User: How does this 67-residue minibinder sit on its target, an Asgard group FUZ/MON1/HPS1 first Longin domain-containing protein?

Target: MADDVLILKTSGVPLFAKCYGGQTCKNHPDHALQSGFLAALFSFSKEAFSSNGVKSVIFEDFKLDFKVDEENDLIVVLTNPLEEDERKIKKQLSDTHKTFVEKYHPIINSFVYNTNLFADFDQDLVKLNVVSNNAKKDLPLEKIPFWKKIFVRKK

Starting binder: NKKPSKKELLRRLDELFEEGEKAAKDRLEEVKKKNGKEPEEAIKRVEALMHMMKQIKDQFEKALENN

The two are predicted to dock like this:
């Protein structure tokens, strides 16, 4: 399941941004800075690699996976654990993108720069099983000492 | 209208990351001006961004050199 969801215009404007990873979210990149940087990076990647742009970037502990909608000038970005199944990630990206466009189509291409217009998308992400609402199940009520427990999954 | 060379793409990549670092520094100064007392969480988020950028830069440099 995704630890973070970011949906932005290709211009770099964030429309929806939320971190679901509990204590790991304290160290998550600033979403506005990340949005602007990823938009620029994506534009560069299209030119540099003559393709639909970068589809994923792999880090030591997690990965970013992208879906681009050039018709609506959208980029959907999921942050997932490295061990997450690629077919599941593709379905998460597709379902997230499709549901977002279907729900907000009347306003996606307006001059909208207020993330509050998209704030209820959180409920849709939970229904789609893109993100977990089980942070309460995996986290005791303690705040800080449990970030190691979050990284050590109960398989 | 011609496709840039590998050398030119590597130069543009350096510029992109220089701009990203500048944006991160400007964001840090903005946060310090607003609060002045506890910039630690904002610093951590800027540092997380810079760490992410460094790893992406390394991956893109390798991809460009292999093509």
């Amino acid at each position: 399941m995704a630890d973070d969801v970011l949906i932005l215009k290709t211009s770099g404007v964030p429309l929806f941004a939320k971190c679901y990873g509990g204590q790991t979210c304290k160290n998550h990149p600033d979403h506005a800075l990340q949005s602007g940087f990823l938009a620029a990076l994506f534009s560069f990647s299209k030119e540099a690699f003559s393709s639909n742009g970068v589809k994923s970037v792999i880090f030591e502990d997690f990965k970013l996976d992208f879906k681009v909608d050039e018709e609506n000038d959208l980029i959907v970005v999921l942050t997932n654990p490295l061990e997450e199944d690629e077919r599941k990630i593709k379905k998460q990206l597709s379902d997230t993108h499709k549901t977002f466009v279907e729900k907000y189509h009347p306003i996606i291409n307006s001059f909208v720069y207020n993330t509050n217009l998209f704030a209820d998308f959180d409920q849709d992400l939970v229904k789609l099983n893109v993100v977990s609402n089980n942070a309460k199940k995996d986290l005791p009520l303690e705040k800080i000492p449990f970030w190691k427990k979050i990284f050590v999954r109960k398989k | 209208n011609k496709k840039p060379s590998k050398k030119e793409l590597l130069r543009r990549l350096d510029e992109l990351f220089e701009e990203g670092e500048k944006a991160a520094k400007d964001r840090l100064e903005e946060v310090k001006k607003k609060n002045g007392k506890e910039p630690e969480e904002a610093i951590k988020r800027v540092e997380a961004l810079m760490h992410m950028m460094k790893q992406i830069k390394d991956q893109f440099e390798k991809a460009l050199e292999n093509n």

Model: Two binder helices cover a largely hydrophobic surface. On the first, Leu9, Leu13, Leu16 and Phe17 meet the target helix carrying Phe37, Leu41 and Phe44. On the second, Leu49, Met52, Ile56 and Phe60 stretch from target Pro29 past Phe59 to Phe49. Binder Arg12 and Arg27 form salt bridges with target Glu47 and Asp30, respectively.

All structures and binding outcomes here are computed, not measured. Each step is compared with the reference, the best binder so far.

User: Would R27H with A48F leave binding unaffected?

Model: Binder Arg27 touches target Leu33 as well as Asp30, and Ala48 rests on target Pro29. Predicted binding drops. The new phenylalanine adds target Asn27 and Phe62, but histidine offers Asp30 only a hydrogen bond, so the lost charge pairing may outweigh that gain.

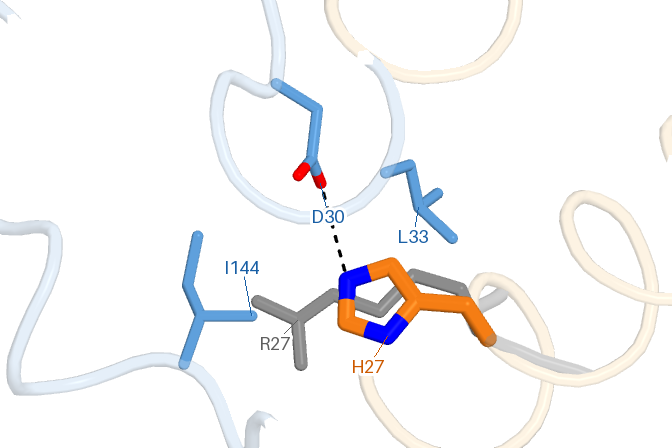
R27H near target Asp30 and Leu33, with the old side chain gray, the new one orange and target residues blue. Only one of the repeated predictions is pictured each time, with dashes for its possible hydrogen bonds; the text follows the consensus of the predictions, so the two can differ.

User: Summarise the consequence of F17H, A23E and Q59P.

Model: Binder Phe17 contacts target Phe37 and Leu41, Ala23 grazes target Leu33, and Gln59 hydrogen-bonds to the target's Ile58 backbone. Predicted binding is about the same, and the reference stays. His17 keeps only Phe37 and proline loses the bond, while Glu23 reaches target Ile150, perhaps compensating.

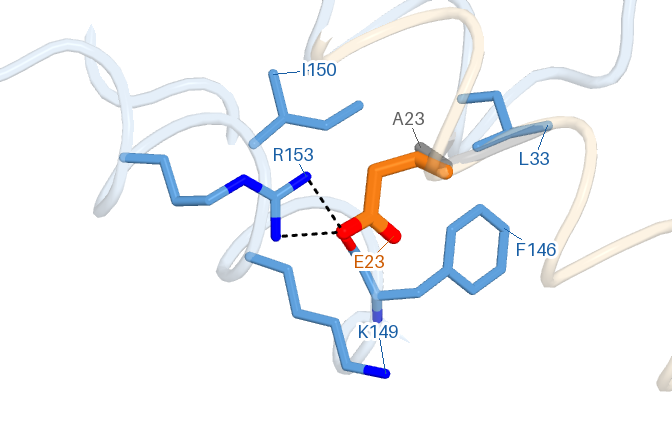
A23E near target Leu33, Phe146 and Ile150.

User: How does the L9M, R27Y and M52F variant compare?

Model: Binder Leu9 lies against target Phe44 and Ala48, Arg27 pairs with target Asp30, and Met52 touches target Phe59. The variant is predicted to bind more weakly. Phe52 nestles among target Phe37, Leu38 and their neighbours, and Met9 adds target Glu47, but again extra packing seems not to repay the lost Asp30 salt bridge.

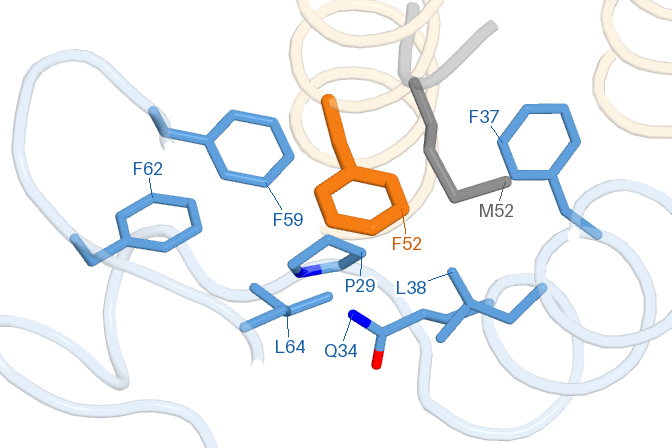
M52F among target Pro29, Phe37, Leu38 and Phe59.

User: Can L13R, F17L and V46A be regarded as beneficial?

Model: Binder Leu13 covers target Phe44, Phe17 meets target Phe37 and Leu41, and Val46 skims target Leu33. The set is predicted to be strongly detrimental. No reliable bound arrangement emerges, plausibly because arginine brings a charge into a hydrophobic patch.

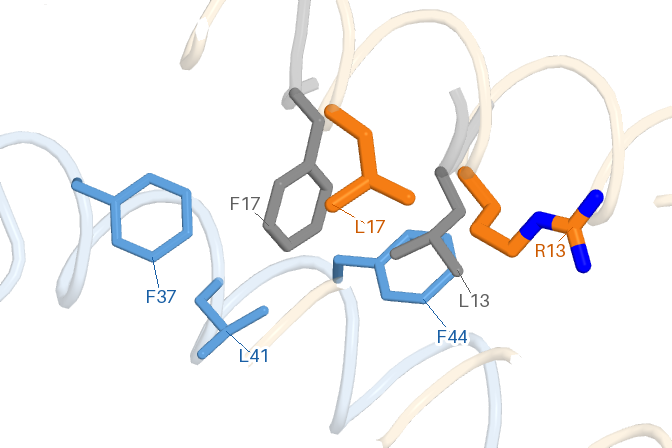
L13R and F17L with target Phe37, Leu41 and Phe44.

User: Is it true that L16V with Q59W leaves binding unchanged?

Model: Binder Leu16 spans target Phe37, Ala40 and Phe44, while Gln59 bonds to the target backbone. Binding is expected to fall. Val16 touches target Ile150 instead, and Trp59 finds no lasting partner. Despite new contacts elsewhere, valine is probably too short to fill leucine's place.

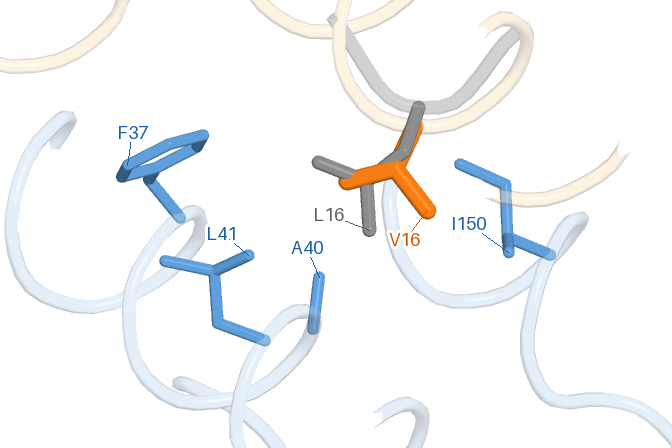
L16V with target Phe37, Ala40 and Ile150.

User: What is the consequence of A23Q with M53N?

Model: Binder Ala23 grazes target Leu33, and Met53 leans on target Phe37. Predicted binding is enhanced, and this becomes the reference. Both new residues keep those same contacts, which leaves the gain unexplained locally. A small repositioning may help: binder Arg45 now hydrogen-bonds to target His28, Met52 reaches target Phe62, and Ile56 trades target Val57 for Phe37.

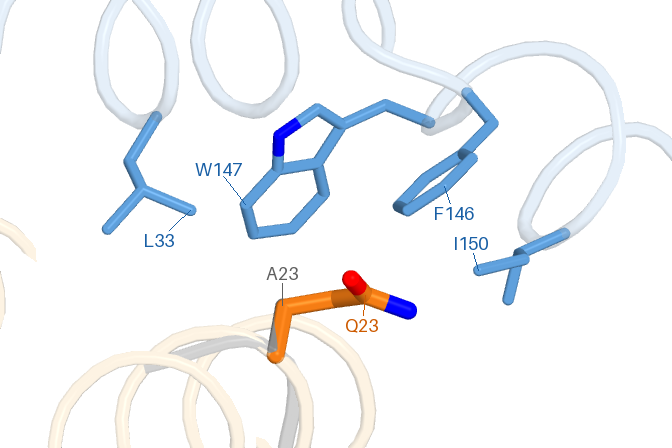
A23Q near target Leu33, Phe146 and Ile150.

User: Describe binding with G20L, R27Q and V46I.

Model: Binder Gly20 hardly reaches target Phe37, Arg27 pairs with target Asp30, and Val46 contacts target Leu33. Modelled binding is far weaker. Leu20 gains Phe37, but binder Leu16 loses target Phe37 and Ala40, Ile46 only skims Leu33, and the salt bridge disappears. Crowding and lost charge could both contribute.

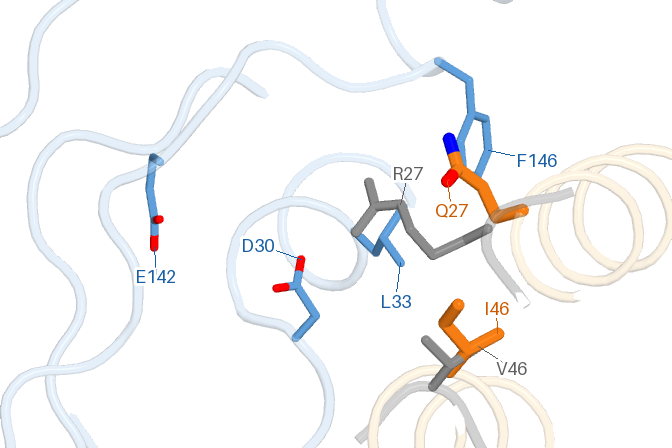
R27Q and V46I beside target Asp30 and Leu33.

User: Do L13M, Q23R and Q59Y help?

Model: Binder Leu13 covers target Phe44, Gln23 brushes target Leu33, and Gln59 bonds to target Ile58. Together the substitutions are predicted to be detrimental. Met13 and Arg23 keep similar contacts, but Tyr59 gives up the hydrogen bond without settling against anything, a possible cause.

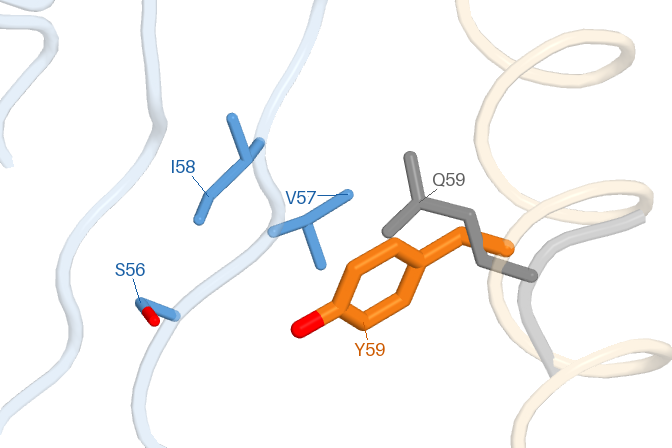
Q59Y beside target Ser56, Val57 and Ile58.

User: Would Q55R, E61T and N67Q leave binding unaffected?

Model: Binder Gln55 lies on target Phe59, while Glu61 and Asn67 have no consistent partners. Predicted binding rises, so all three are carried forward. Arg55 keeps Phe59, and Gln67 hydrogen-bonds to the target's Ala48 backbone. That bond may help, as may positive charge near target Glu60 and Asp61.

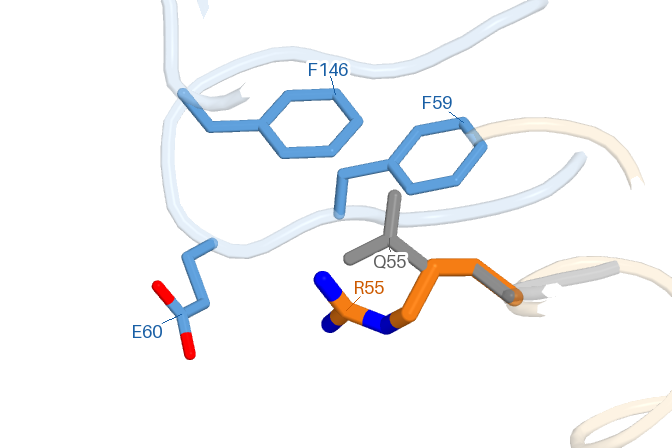
Q55R near target Phe59 and Glu60.

User: Summarise the effect of M52S with F60W.

Model: Binder Met52 touches target Pro29, Phe59 and Phe62, and Phe60 sits among target Leu41, Phe44, Ser45, Phe49 and Val54. Predicted binding is greatly reduced, although binder Arg55 gains a salt bridge to target Glu60. Ser52 retains only Phe59, while Trp60 keeps the same neighbours. Serine probably leaves a gap, and tryptophan may fit less comfortably.

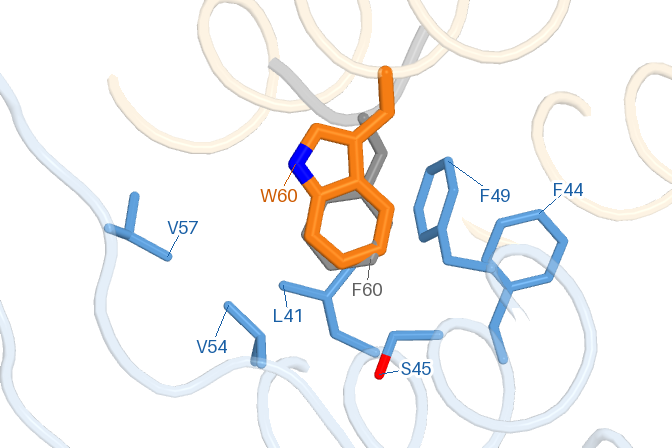
F60W among target Leu41, Phe44, Phe49 and Val54.

User: How does binding compare with L13N, L16N and Q67V?

Model: The two binder leucines cover target Phe37, Ala40 and Phe44, and Gln67 bonds to target Ala48. The variant is expected to bind far more weakly and cannot be placed with confidence. Small, polar asparagines likely make poor covers for aromatic rings, and valine's side chain cannot hydrogen-bond.

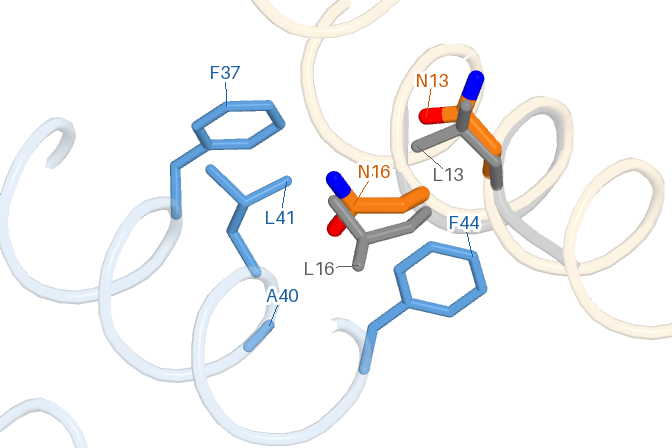
L13N and L16N with target Phe37, Ala40 and Phe44.

User: Are P4K, L49K and L64M beneficial?

Model: Binder Pro4 touches target Glu47, Leu49 fits against target Pro29, Leu33 and Gln34, and binder Leu64 meets target Phe44 and Phe49. The set is computed to be very detrimental. With no trustworthy pose, the cause is uncertain, though burying a charge at binder position 49 is a reasonable suspect.

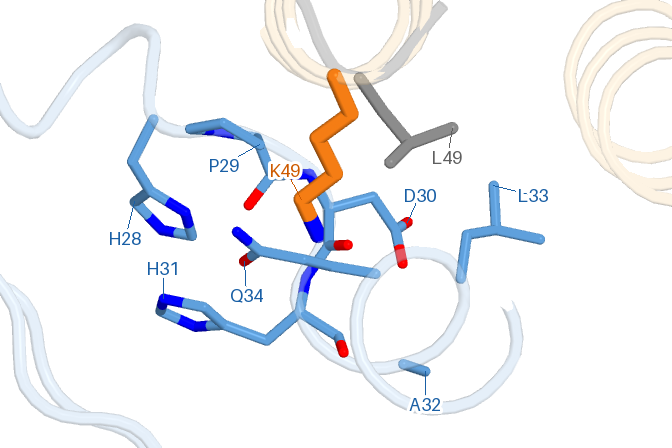
L49K near target Pro29, Leu33 and Gln34.

User: Is binding unaffected by R12K, Q59M and L64I?

Model: Binder Arg12 contacts target Phe44 and Glu47, Gln59 bonds to target Ile58, and Leu64 meets target Phe44 and Phe49. Predicted binding rises, making this the reference. Lys12 and Ile64 preserve their contacts, while Met59 exchanges the hydrogen bond for packing against target Val57 and Phe59. Flexible methionine may settle along this strand where tryptophan and tyrosine do not.

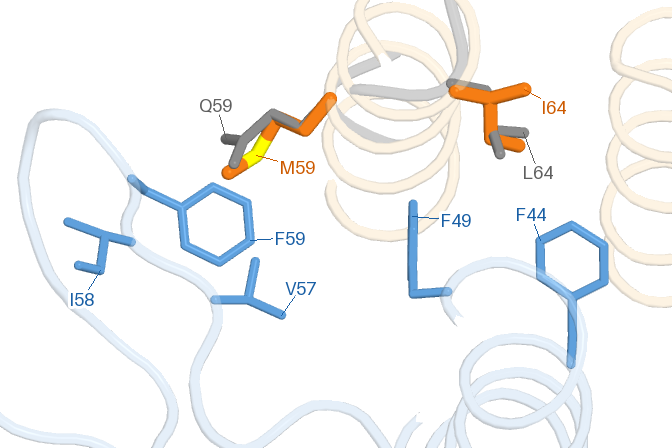
Q59M and L64I with target Phe44, Phe49, Val57 and Phe59.

User: What follows from G20A, P39A and E65K?

Model: None of these binder residues steadily touches the target in the reference. Predicted binding is essentially unaltered, so they are not kept. Ala20 reaches target Phe37, apparently to little effect, and the other two stay out of contact.

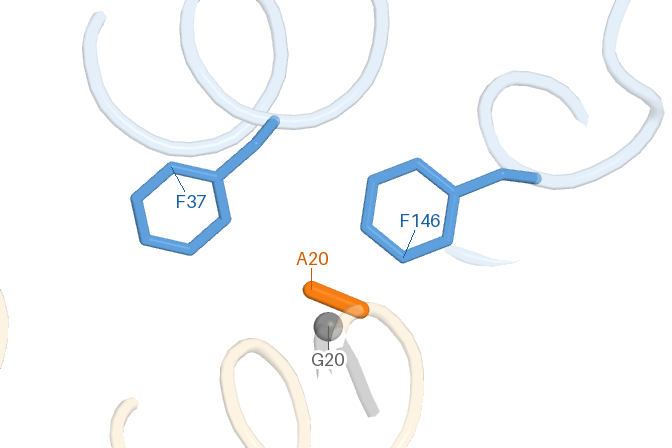
G20A near target Phe37 and Phe146.

User: Describe binding with R27N, E30Q and R55K.

Model: Binder Arg27 pairs with target Asp30, Glu30 has no regular partner, and Arg55 by now bridges to target Glu60 and Asp61. Modelled binding is far weaker. Asn27 and Lys55 retain packing but lose the salt bridges, and binder Arg45 lets go of target His28 and Asp30. Lysine keeps the charge, so arginine's reach and shape may matter.

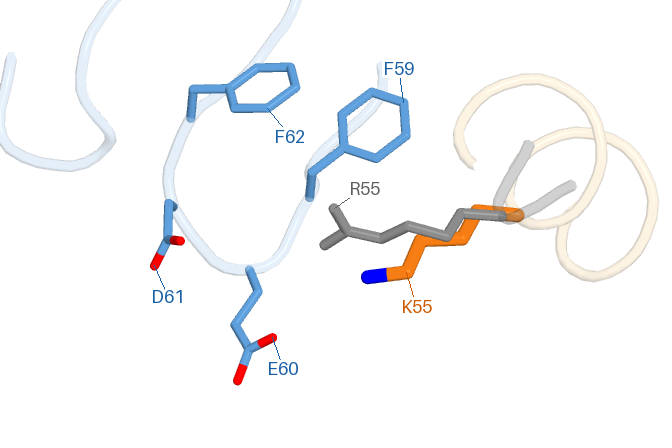
R55K beside target Phe59, Glu60 and Asp61.

User: Can F17M, K37P and N53M be considered beneficial?

Model: Binder Phe17 now only brushes target Phe37, Asn53 rests on it, and binder Lys37 makes no stable contact. The set is predicted to be inconsequential, and the reference stands. Both methionines contact Phe37, but binder Phe60 loses target Ser45 and Val54, possibly cancelling any gain.

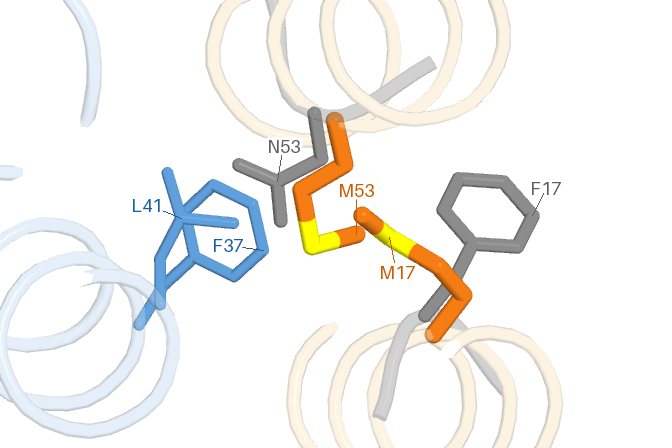
N53M and F17M near target Phe37 and Leu41.

User: Would F17M and N53M with G20A leave binding unaffected?

Model: Binder Phe17 and Asn53 meet target Phe37 as before, and Gly20 lacks a partner. Predicted binding is essentially unaffected, so the reference stays. All three new side chains touch Phe37, while binder Phe60 loses the same contacts. More packing on that ring seems to bring no net benefit.

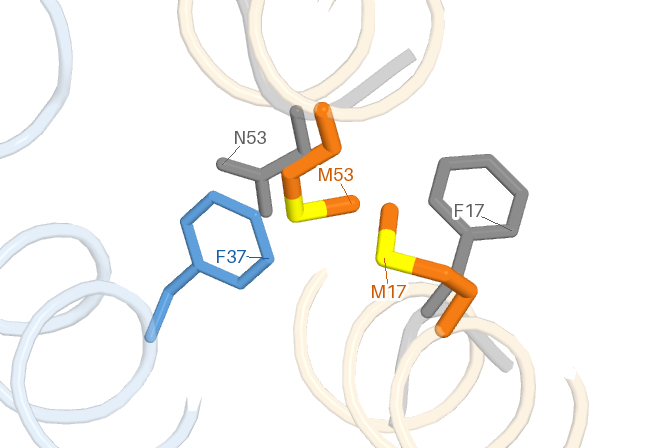
N53M and F17M beside target Phe37.

User: Which design is best overall, and what does this target want?

Model: The best carries R12K, A23Q, M53N, Q55R, Q59M, E61T, L64I and N67Q. It is predicted to bind far better than the start, with a confidently modelled interface.

Final binder: NKKPSKKELLRKLDELFEEGEKQAKDRLEEVKKKNGKEPEEAIKRVEALMHMNKRIKDMFTKAIENQ

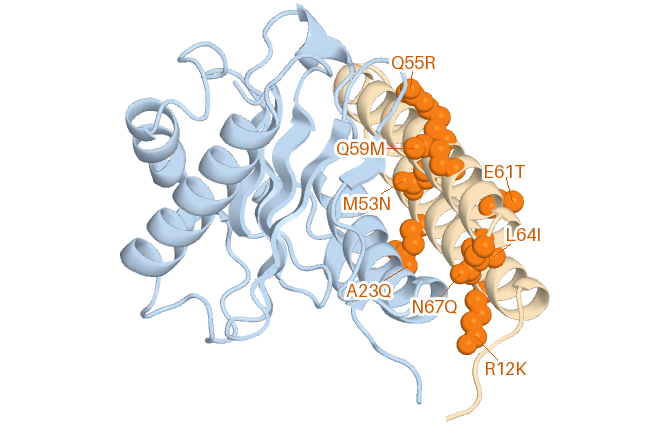
The final complex, with the target pale blue, the binder pale orange and side chains that differ from the start as orange spheres.

The substitutions come in groups, so individual credit is an inference. The predictions favor a hydrophobic core: binder Leu13 and Leu16 over the target helix bearing Phe37 and Phe44, Leu49 against target Pro29 and Leu33, Met52, Ile56 and Met59 around target Phe59, and Phe60 and Ile64 by target Phe44 and Phe49.

At the rim, they favor binder Arg27 facing target Asp30, Arg55 facing target Glu60 and Asp61, lysine or arginine at position 12 for target Glu47, and Gln67 for the target's Ala48 backbone. Binder positions 17, 23 and 53 appear more tolerant.

They disfavor polar or charged residues at binder positions 13, 16, 49 and 52, a shorter side chain at 16, large aromatics at 59, and giving up Arg27, even for more packing elsewhere.